Researcher: The target is a PTS EIIA type-4 domain-containing protein from the Terrabacteria group, and the binder is an antibody Fv.

Target sequence: MSQVLIATHSTLAEGFASAIRFFKADADNVHFLNGYVATTEFERELREALEALPAGGPVVVCTDIPGGSVNQVAMRLAGEYGFLLVSGINMPLLLELAFEDDPTYETLAQTVASARAQLMLPLADIPAPEEPSAEEEGDEDEEEL

Starting antibody: VH: QVQLQESGPGLVAPSQSLSITCTVSGFSLSLHHMNWVRQPPGKGLEWLGMIDIKGTTSYNSALKSRLSISKDNSKSQVFLKMNSLHTDDTARYYCARLRLNHLAYWGQGTTLTVSS VL: DIVLTQSPASLSASVGETVTITCRASGNISDVLAWYQQKQGKSPQLLVYYAFLLADGVPSRFSGSGSGTQYSLKINSLQPDDFGSYYCQHAKDGILTFGGGTKLEIK

The predicted pose of the binder on its target:
């Protein structure tokens, strides 16, 4: 089983973990670290959280802001501990990671691409129905609303 | 200065029981998973089991019926017990600290000889 | 249950040569693989983790490679201090597994 550790500034990580468990009640592989809440010693807290993860599977660390202080610490520790690292996270990404047993950088590239596409403007990014000659009158009923 | 030191009886008769202690310093057992590994003379490494930070154990399936791992966080000690010893249990016994999925810190080991 | 098969079981080489040791897994291990060096009479020491990353203090003439089920440890420009035994190791679901080892001897 893979382990997913969400690490953020403030309690955002806990919020993400809570939301994931709403959709996957048995998400025991999802962990969180609320950075800069209990202490200012984020690197020590991240080391302790990593050491506490269940053994026997790939580890993916997910950070909030690319290049932010949490992400910078995680980048250094990835070289020391050997885990996969993703930043700029959203719910579609985290839900896919929670269900993935065998992540690699190759599979993560696909997951990130899919999740990036789901950051969208629903009212602008959903194309208007194409207007056919005679056969689009059904769609016009929705437009009268 | 992470240190791990194993201690045990050295020589034990067949059919008896073994107890080996790993004493650690420079870190807390409440924060790190601990493992036991053995190596028979001239042979490879064999993983025996692990105890996690919560005290939950996992074991090598071939040896599980004879093994028990426990710890005392306040004494900084991890214990390996093995029952029904055979001469094939003659080996060097190591404790080691896990980092994610690999053993980054090892003790020097203690030798157990099982002989009549 | 993952089984790790190392090859060769033993190997002789001269100082200055380059050698490659392999570790084959019975199933996909997702790069969760470590390499250890054990010198005669000493405890094992971590060389490589997560298939590719060098442990602190390990010379860059050591390198790990591979994917899926096939992994290798390469040692460039062998030094006298490199002779000993080498082990691969995998972890899955709280279980650790070692390969059978490769003994590297001076020719």
């Amino acid at each position: 089983m893979s382990q997913v550790l969400i690490a953020t500034h403030s309690t955002l990580a806990e919020g993400f973990a809570s939301a994931i468990r709403f959709f996957k009640a048995d998400a025991d592989n999802v962990h969180f670290l609320n950075g800069y809440v209990a202490t200012t010693e984020f690197e020590r807290e991240l080391r302790e959280a990593l050491e506490a993860l269940p053994a026997g599977g790939p580890v993916v660390v997910c950070t909030d802001i690319p290049g932010g202080s949490v992400n910078q610490v995680a980048m250094r520790l990835a070289g020391e501990y050997g885990f996969l690292l993703v930043s700029g996270i959203n719910m579609p990404l985290l839900l896919e990671l929670a269900f993935e047993d065998d992540p690699t950088y190759e599979t993560l590239a696909q997951t990130v691409a899919s999740a990036r596409a789901q950051l969208m403007l629903p009212l602008a990014d959903i194309p208007a129905p194409e207007e056919p000659s005679a056969e689009e009158e059904g769609d016009e009923d929705e437009e009268e609303l | 200065q992470v240190q791990l030191q194993e201690s045990g009886p050295g020589l034990v008769a067949p059919s008896q029981s073994l107890s080996i202690t790993c004493t650690v310093s420079g870190f807390s057992l409440s924060l790190h998973h601990m493992n036991w590994v053995r190596q028979p003379p001239g042979k490879g490494l064999e993983w025996l089991g692990m105890i996690d930070i919560k005290g939950t154990t996992s074991y090598n399936s071939a040896l599980k019926s004879r093994l028990s791992i426990s710890k005392d966080n306040s004494k900084s000690q991890v214990f390996l017990k093995m029952n029904s010893l055979h001469t094939d249990d003659t080996a060097r016994y190591y404790c080691a600290r896990l980092r994610l999925n690999h053993l980054a810190y090892w003790g020097q080991g203690t030798t157990l000889t099982v002989s009549s | 249950d993952i089984v790790l098969t190392q090859s060769p079981a033993s190997l002789s080489a001269s100082v200055g040569e380059t050698v490659t040791i392999t570790c084959r897994a019975s199933g996909n291990i997702s790069d969760v693989l470590a390499w250890y060096q054990q010198k005669q009479g000493k405890s094992p020491q971590l060389l490589v983790y997560y298939a590719f990353l060098l442990a602190d203090g390990v010379p860059s003439r050591f390198s790990g490679s591979g994917s899926g089920t096939q992994y290798s440890l390469k040692i460039n420009s062998l030094q006298p201090d490199d002779f000993g035994s080498y082990y691969c190791q995998h972890a899955k679901d709280g279980i650790l597994t070692f390969g059978g080892g490769t003994k590297l001897e001076i020719k």

Where is the site?

Modeller: It centres on the target's Leu53–Pro58 loop and the strand residue Val59, with helical stretches around Glu51 and Tyr81, and Met1 and Asp102 nearby. All structures and binding effects here are computed, not measured. Antibody numbering is sequential along each chain, and each mutant is compared with the template, the best design so far.

Researcher: I need a binder at least as good as the template. Does light-chain Gly94→Asn clear that bar?

Modeller: No, it is predicted to fall far short. Gly94, in CDR-L3, makes a backbone hydrogen bond with target Ala55, whereas the mutant has no reliable docked position. Asparagine could make that bond too, so the contacts leave this unexplained.

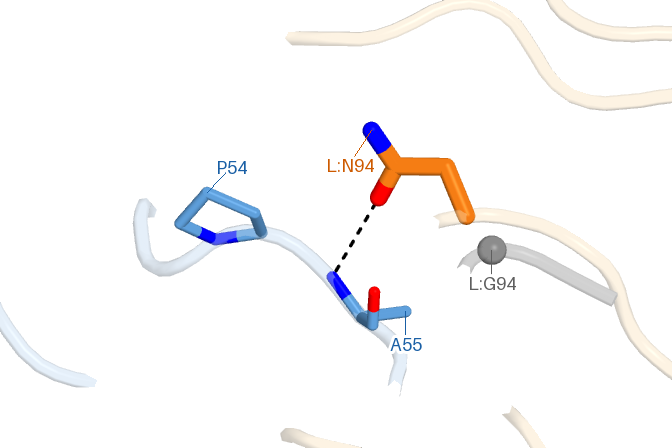
Light-chain Gly94→Asn beside target Pro54 and Ala55, with the old residue gray, the new orange and the target blue. Dashes in these pictures mark polar contacts in a single prediction; the description keeps to bonds found in a majority of the models.

Researcher: Is light-chain Val32→Lys an improvement or a regression?

Modeller: A large predicted regression. Val32, in CDR-L1, rests against target Pro58, and with lysine the complex becomes uncertain. A long, charged side chain probably suits that nonpolar ring poorly.

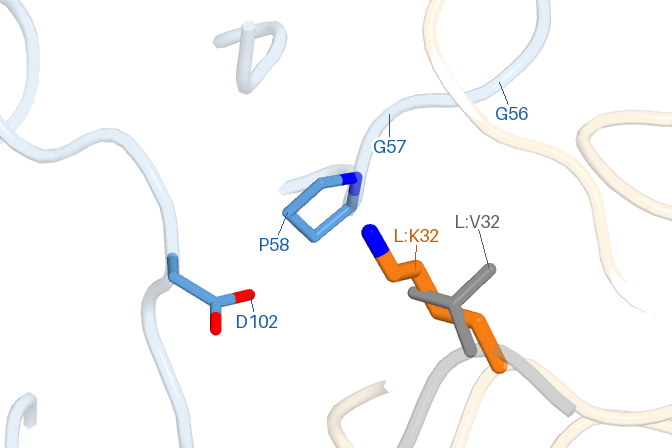
Light-chain Val32→Lys near target Gly57, Pro58 and Asp102.

Researcher: Should I expect a boost from heavy-chain Arg99→Lys with light-chain Lys92→Tyr and Asp93→Asn?

Modeller: Yes, a large boost is predicted, making this the template. In CDR-H3, Lys99 keeps the salt bridge to target Glu80 and the packing on Tyr81. It gives up the bridge to Glu51 but escapes the like charge of target Arg47, which may help. Light-chain Tyr92 only grazes the target, and Asn93 retains the backbone bonds to target Met1 and Gly56. Heavy-chain Leu31 also gains packing on target Glu48. No single mutation can take the credit.

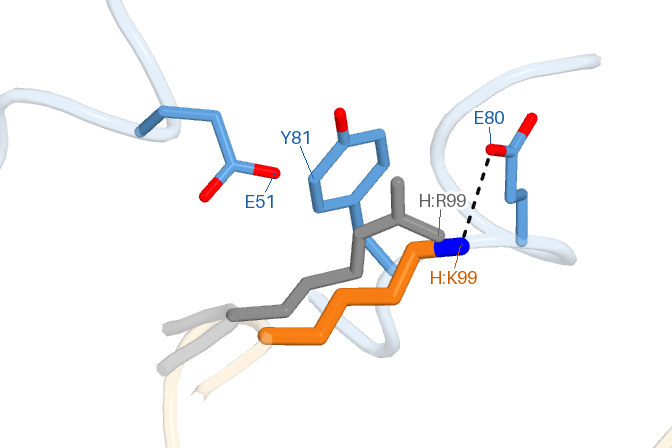
Heavy-chain Arg99→Lys with target Glu51, Glu80 and Tyr81.

Researcher: Sort heavy-chain His102→Glu with light-chain Tyr92→Asn and Gly94→Tyr: stronger binder, weaker binder or no change?

Modeller: Much weaker, by prediction. Positions 102 and 92 remain marginal, while Tyr94 keeps the backbone bond and adds packing on target Pro54 and Ala55. Heavy-chain Arg97 gains a salt bridge to target Glu51, but heavy-chain His33 and light-chain Asn93 lose bonds to the target's Glu51 and Met1 backbones, respectively. Added contacts need not mean a better fit.

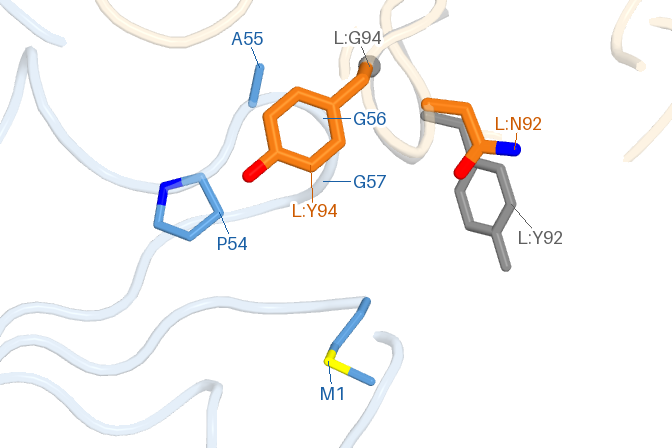
Light-chain Gly94→Tyr and Tyr92→Asn around target Met1 and Pro54–Gly57.

Researcher: Does heavy-chain Leu31→Lys, Lys99→Ile and Asn101→Arg at least match the template?

Modeller: No, predicted binding is far poorer, with no dependable pose. The mutations replace the packing partner of target Glu48, the charge paired with Glu80, and the amide bonded to the Gly56 and Gly57 backbone. Any of these could be responsible.

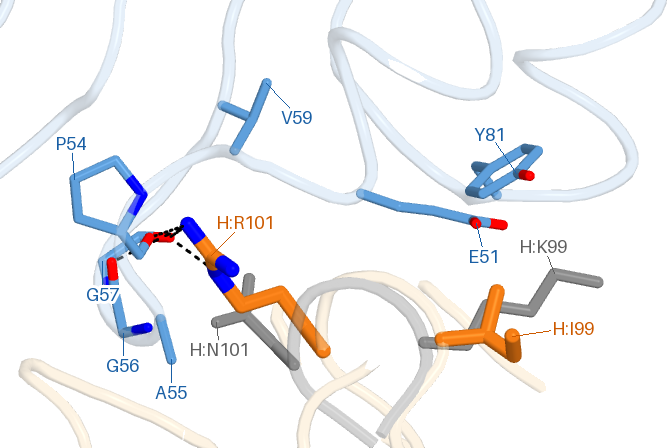
Heavy-chain Asn101→Arg and Lys99→Ile near target Gly56, Gly57 and Tyr81.

Researcher: Does light-chain Leu53→Phe move binding forward or back?

Modeller: Forward, in the prediction, and it becomes the template. Leu53, in CDR-L2, merely brushes target Ala78, Gly79 and Gly82, whereas phenylalanine packs against Gly79. Glycine leaves its backbone exposed, which plausibly suits a flat ring.

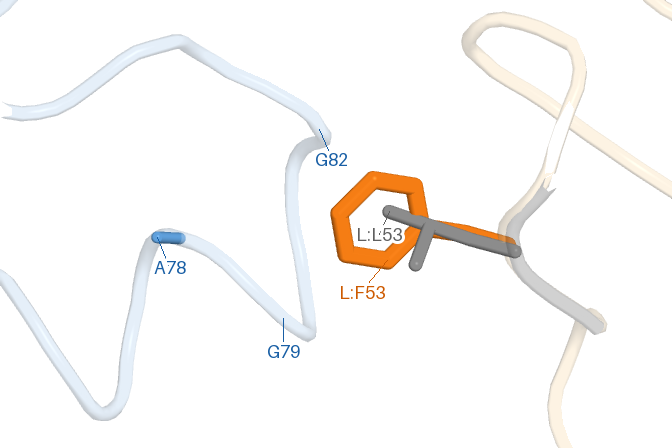
Light-chain Leu53→Phe beside target Ala78, Gly79 and Gly82.

Researcher: Would heavy-chain His33→Pro with light-chain Val32→Ala and Tyr92→Lys boost binding?

Modeller: No, expect a steep decline, with no credible placement. His33, in CDR-H1, hydrogen-bonds to the backbone of target Glu51 and Leu53, which proline cannot do. Alanine also offers target Pro58 less surface, while Tyr92 had little contact to lose. Their shares cannot be separated.

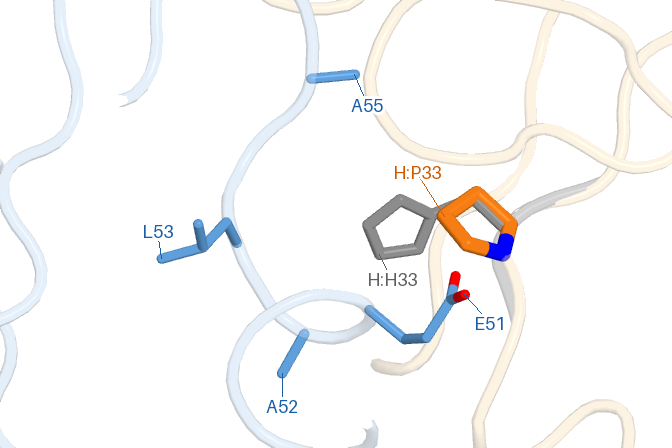
Heavy-chain His33→Pro, overlaid on the template's pose, near target Glu51, Ala52 and Leu53.

Researcher: Which bin for light-chain Val32→Leu: stronger, weaker or unchanged?

Modeller: Weaker, as modelled. Leucine packs against target Gly57 instead of Pro58. Both side chains are hydrophobic, so valine's compact shape seems to matter.

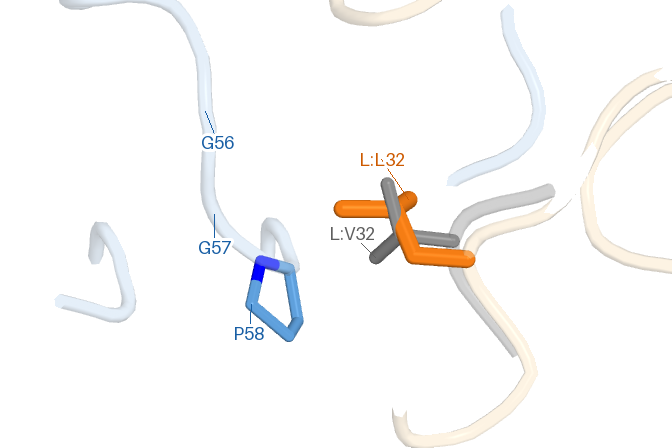
Light-chain Val32→Leu with target Gly56, Gly57 and Pro58.

Researcher: Does heavy-chain His33→Phe with Ile53→Leu meet the template's standard?

Modeller: No, it is predicted to miss badly, and its docking is unresolved. Phenylalanine lacks the ring nitrogens that let histidine bond to the target backbone. Leucine also changes the branching where Ile53, in CDR-H2, meets target Ala52. Either could hurt.

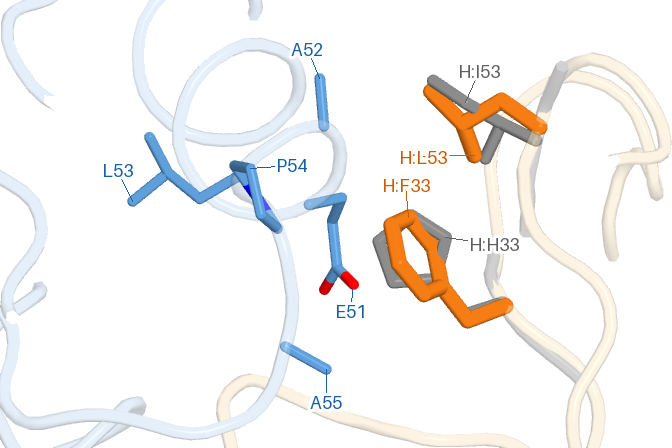
Heavy-chain His33→Phe and Ile53→Leu, overlaid on the template's pose, beside target Glu51–Ala55.

Researcher: Improvement or regression for heavy-chain Ile53→Glu?

Modeller: A severe computed regression, without a trustworthy pose. Glutamate replaces the hydrophobic contact on target Ala52 with a negative charge near target Glu51, probably a poor trade on both grounds.

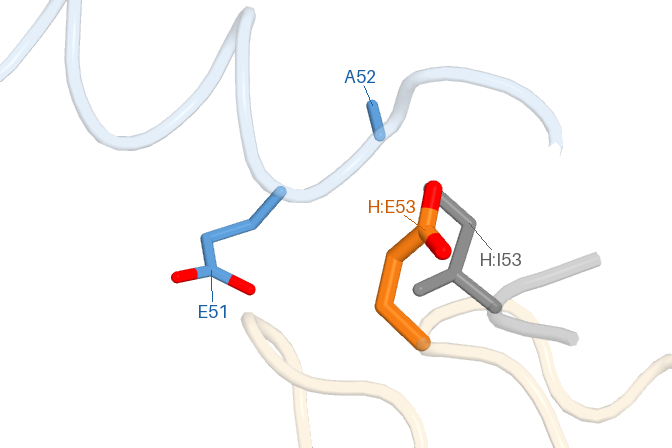
Heavy-chain Ile53→Glu near target Glu51 and Ala52.

Researcher: Should I expect a gain from light-chain Tyr50→Ala with Ala91→Thr?

Modeller: Yes, a gain is predicted, and both enter the template. Ala50, in CDR-L2, keeps contact with target Gly82 but lets go of Leu84. Thr91, in CDR-L3, packs on target Ala55 and Gly56, where alanine only skimmed the loop. Light-chain Val32 adds contact with target Gly57, while Asn93 loses its bonds to target Met1 and Gly56. The pair may let the loop sit more snugly.

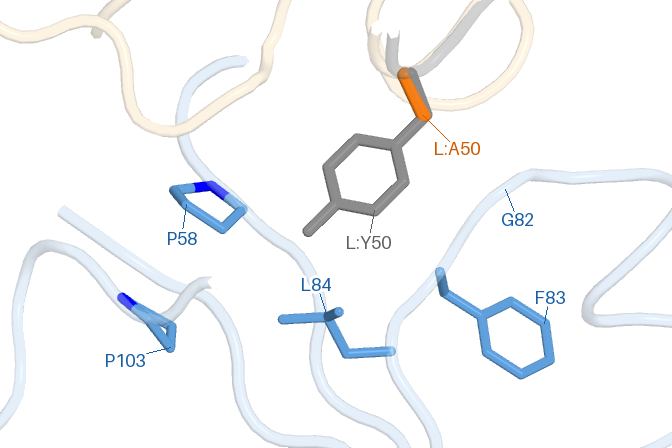
Light-chain Tyr50→Ala near target Gly82, Phe83 and Leu84.

Researcher: Stronger, weaker or unchanged for heavy-chain Leu100→Ile with light-chain Ala50→Tyr and Asn93→Gly?

Modeller: The prediction is weaker. Leu100 nestles among target Leu50, Val59, Tyr81 and Phe83, while isoleucine reaches only Tyr81. Tyr50 spreads over target Gly82–Leu84, but light-chain Phe53 loses its contact with Gly82. Position 93 stays peripheral. The lost hydrophobic packing is a plausible cause, though it is not isolated.

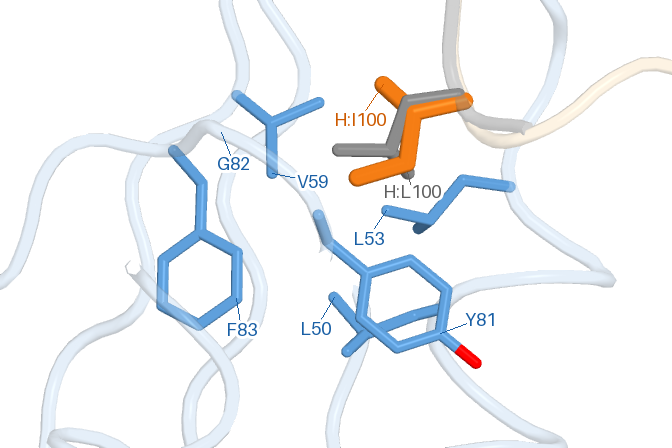
Heavy-chain Leu100→Ile among target Leu50, Val59, Tyr81 and Phe83.

Researcher: Is heavy-chain Asn101→Leu at least as good as the template?

Modeller: No, it is computed to be far worse, with no settled binding mode. Leucine is similar in size but cannot make asparagine's side-chain hydrogen bonds, so the backbone of target Gly56 and Gly57 probably needs that polar partner.

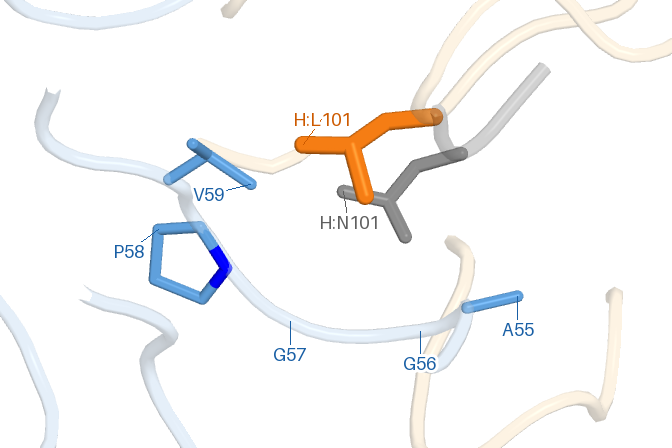
Heavy-chain Asn101→Leu beside target Gly56 and Gly57.

Researcher: Is light-chain Gly94→Pro a step up or down?

Modeller: Neither; it is predicted to be on par, so the template stays. Proline loses the backbone bond and only brushes target Ala55. That bond appears dispensable here, and glycine is not the only option.

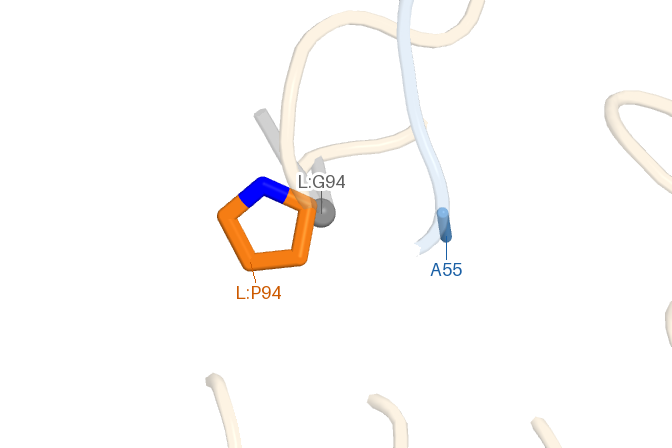
Light-chain Gly94→Pro next to target Ala55.

Researcher: Is a boost likely from heavy-chain His33→Tyr with light-chain Asn93→Gln?

Modeller: No, expect a large drop. Tyr33 bonds to the backbone of target Ala52 and Leu53 instead of Glu51 and Leu53, and adds packing on Pro54 and Ala55. Gln93 remains marginal. Losing the Glu51 bond may matter, but the contacts do not clearly account for so large a decline.

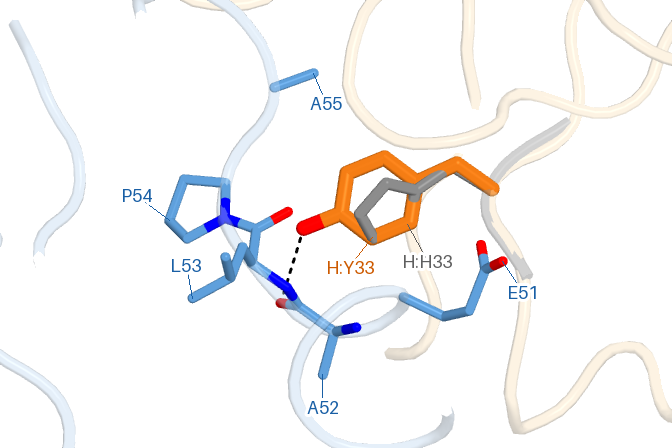
Heavy-chain His33→Tyr along target Glu51–Ala55.

Researcher: How would you sort heavy-chain Ser30→Thr with light-chain Thr91→Ala?

Modeller: Under no predicted change, so the template stands. Heavy-chain position 30 makes no lasting contact either way. Ala91 gives up packing on target Ala55 and Gly56, and light-chain Ser30 leaves target Pro58, but light-chain Asn93 regains its backbone bonds. These may offset each other, which suggests Thr91 is not essential.

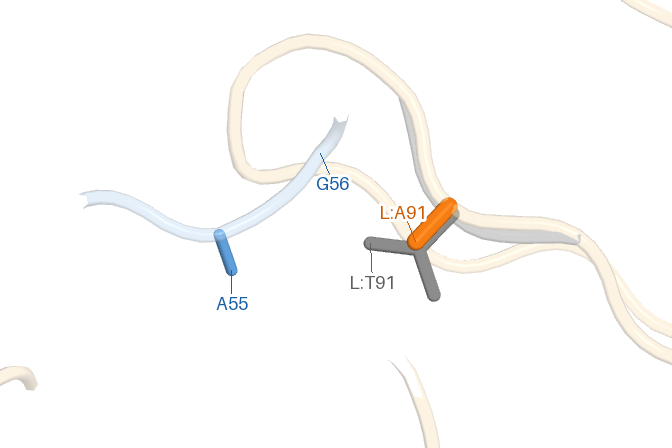
Light-chain Thr91→Ala beside target Ala55 and Gly56.

Researcher: Which design is best overall?

Modeller: The one carrying heavy-chain Arg99→Lys and light-chain Tyr50→Ala, Leu53→Phe, Ala91→Thr, Lys92→Tyr and Asp93→Asn. It is predicted to bind far better than the start, with a confidently modelled interface.

Final antibody: VH: QVQLQESGPGLVAPSQSLSITCTVSGFSLSLHHMNWVRQPPGKGLEWLGMIDIKGTTSYNSALKSRLSISKDNSKSQVFLKMNSLHTDDTARYYCARLKLNHLAYWGQGTTLTVSS VL: DIVLTQSPASLSASVGETVTITCRASGNISDVLAWYQQKQGKSPQLLVYAAFFLADGVPSRFSGSGSGTQYSLKINSLQPDDFGSYYCQHTYNGILTFGGGTKLEIK

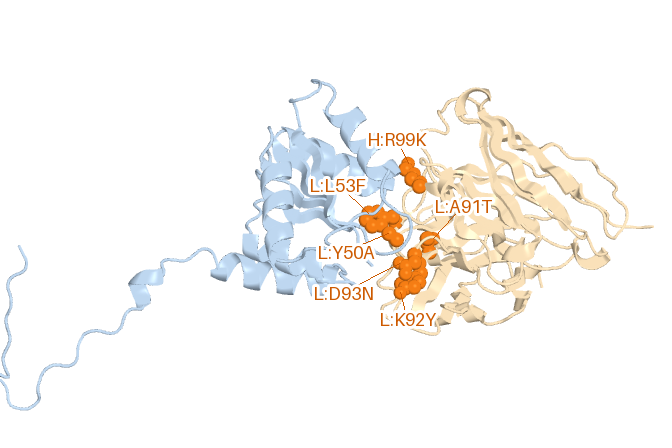
The final complex, with the target pale blue, the binder pale orange and side chains changed from the start as orange spheres.

Researcher: What does this target want from a binder?

Modeller: The predictions favor well-fitted polar partners for its exposed backbone: heavy-chain His33 for target Glu51 and Leu53, and heavy-chain Asn101 for target Gly56 and Gly57. They favor hydrophobic side chains of the right shape, with heavy-chain Leu100 in the pocket by target Tyr81, heavy-chain Ile53 on target Ala52, and light-chain Val32 on target Pro58. Around target Gly79–Gly82, the favored arrangement has a positive charge at heavy-chain 99, the unchanged light-chain Tyr49, a ring at light-chain 53 and probably a small residue at light-chain 50.

They argue against charge at light-chain 32 or heavy-chain 53, leucine at light-chain 32 or heavy-chain 101, and asparagine at light-chain 94. Replacing heavy-chain His33 also looks risky, although it was only changed alongside other mutations.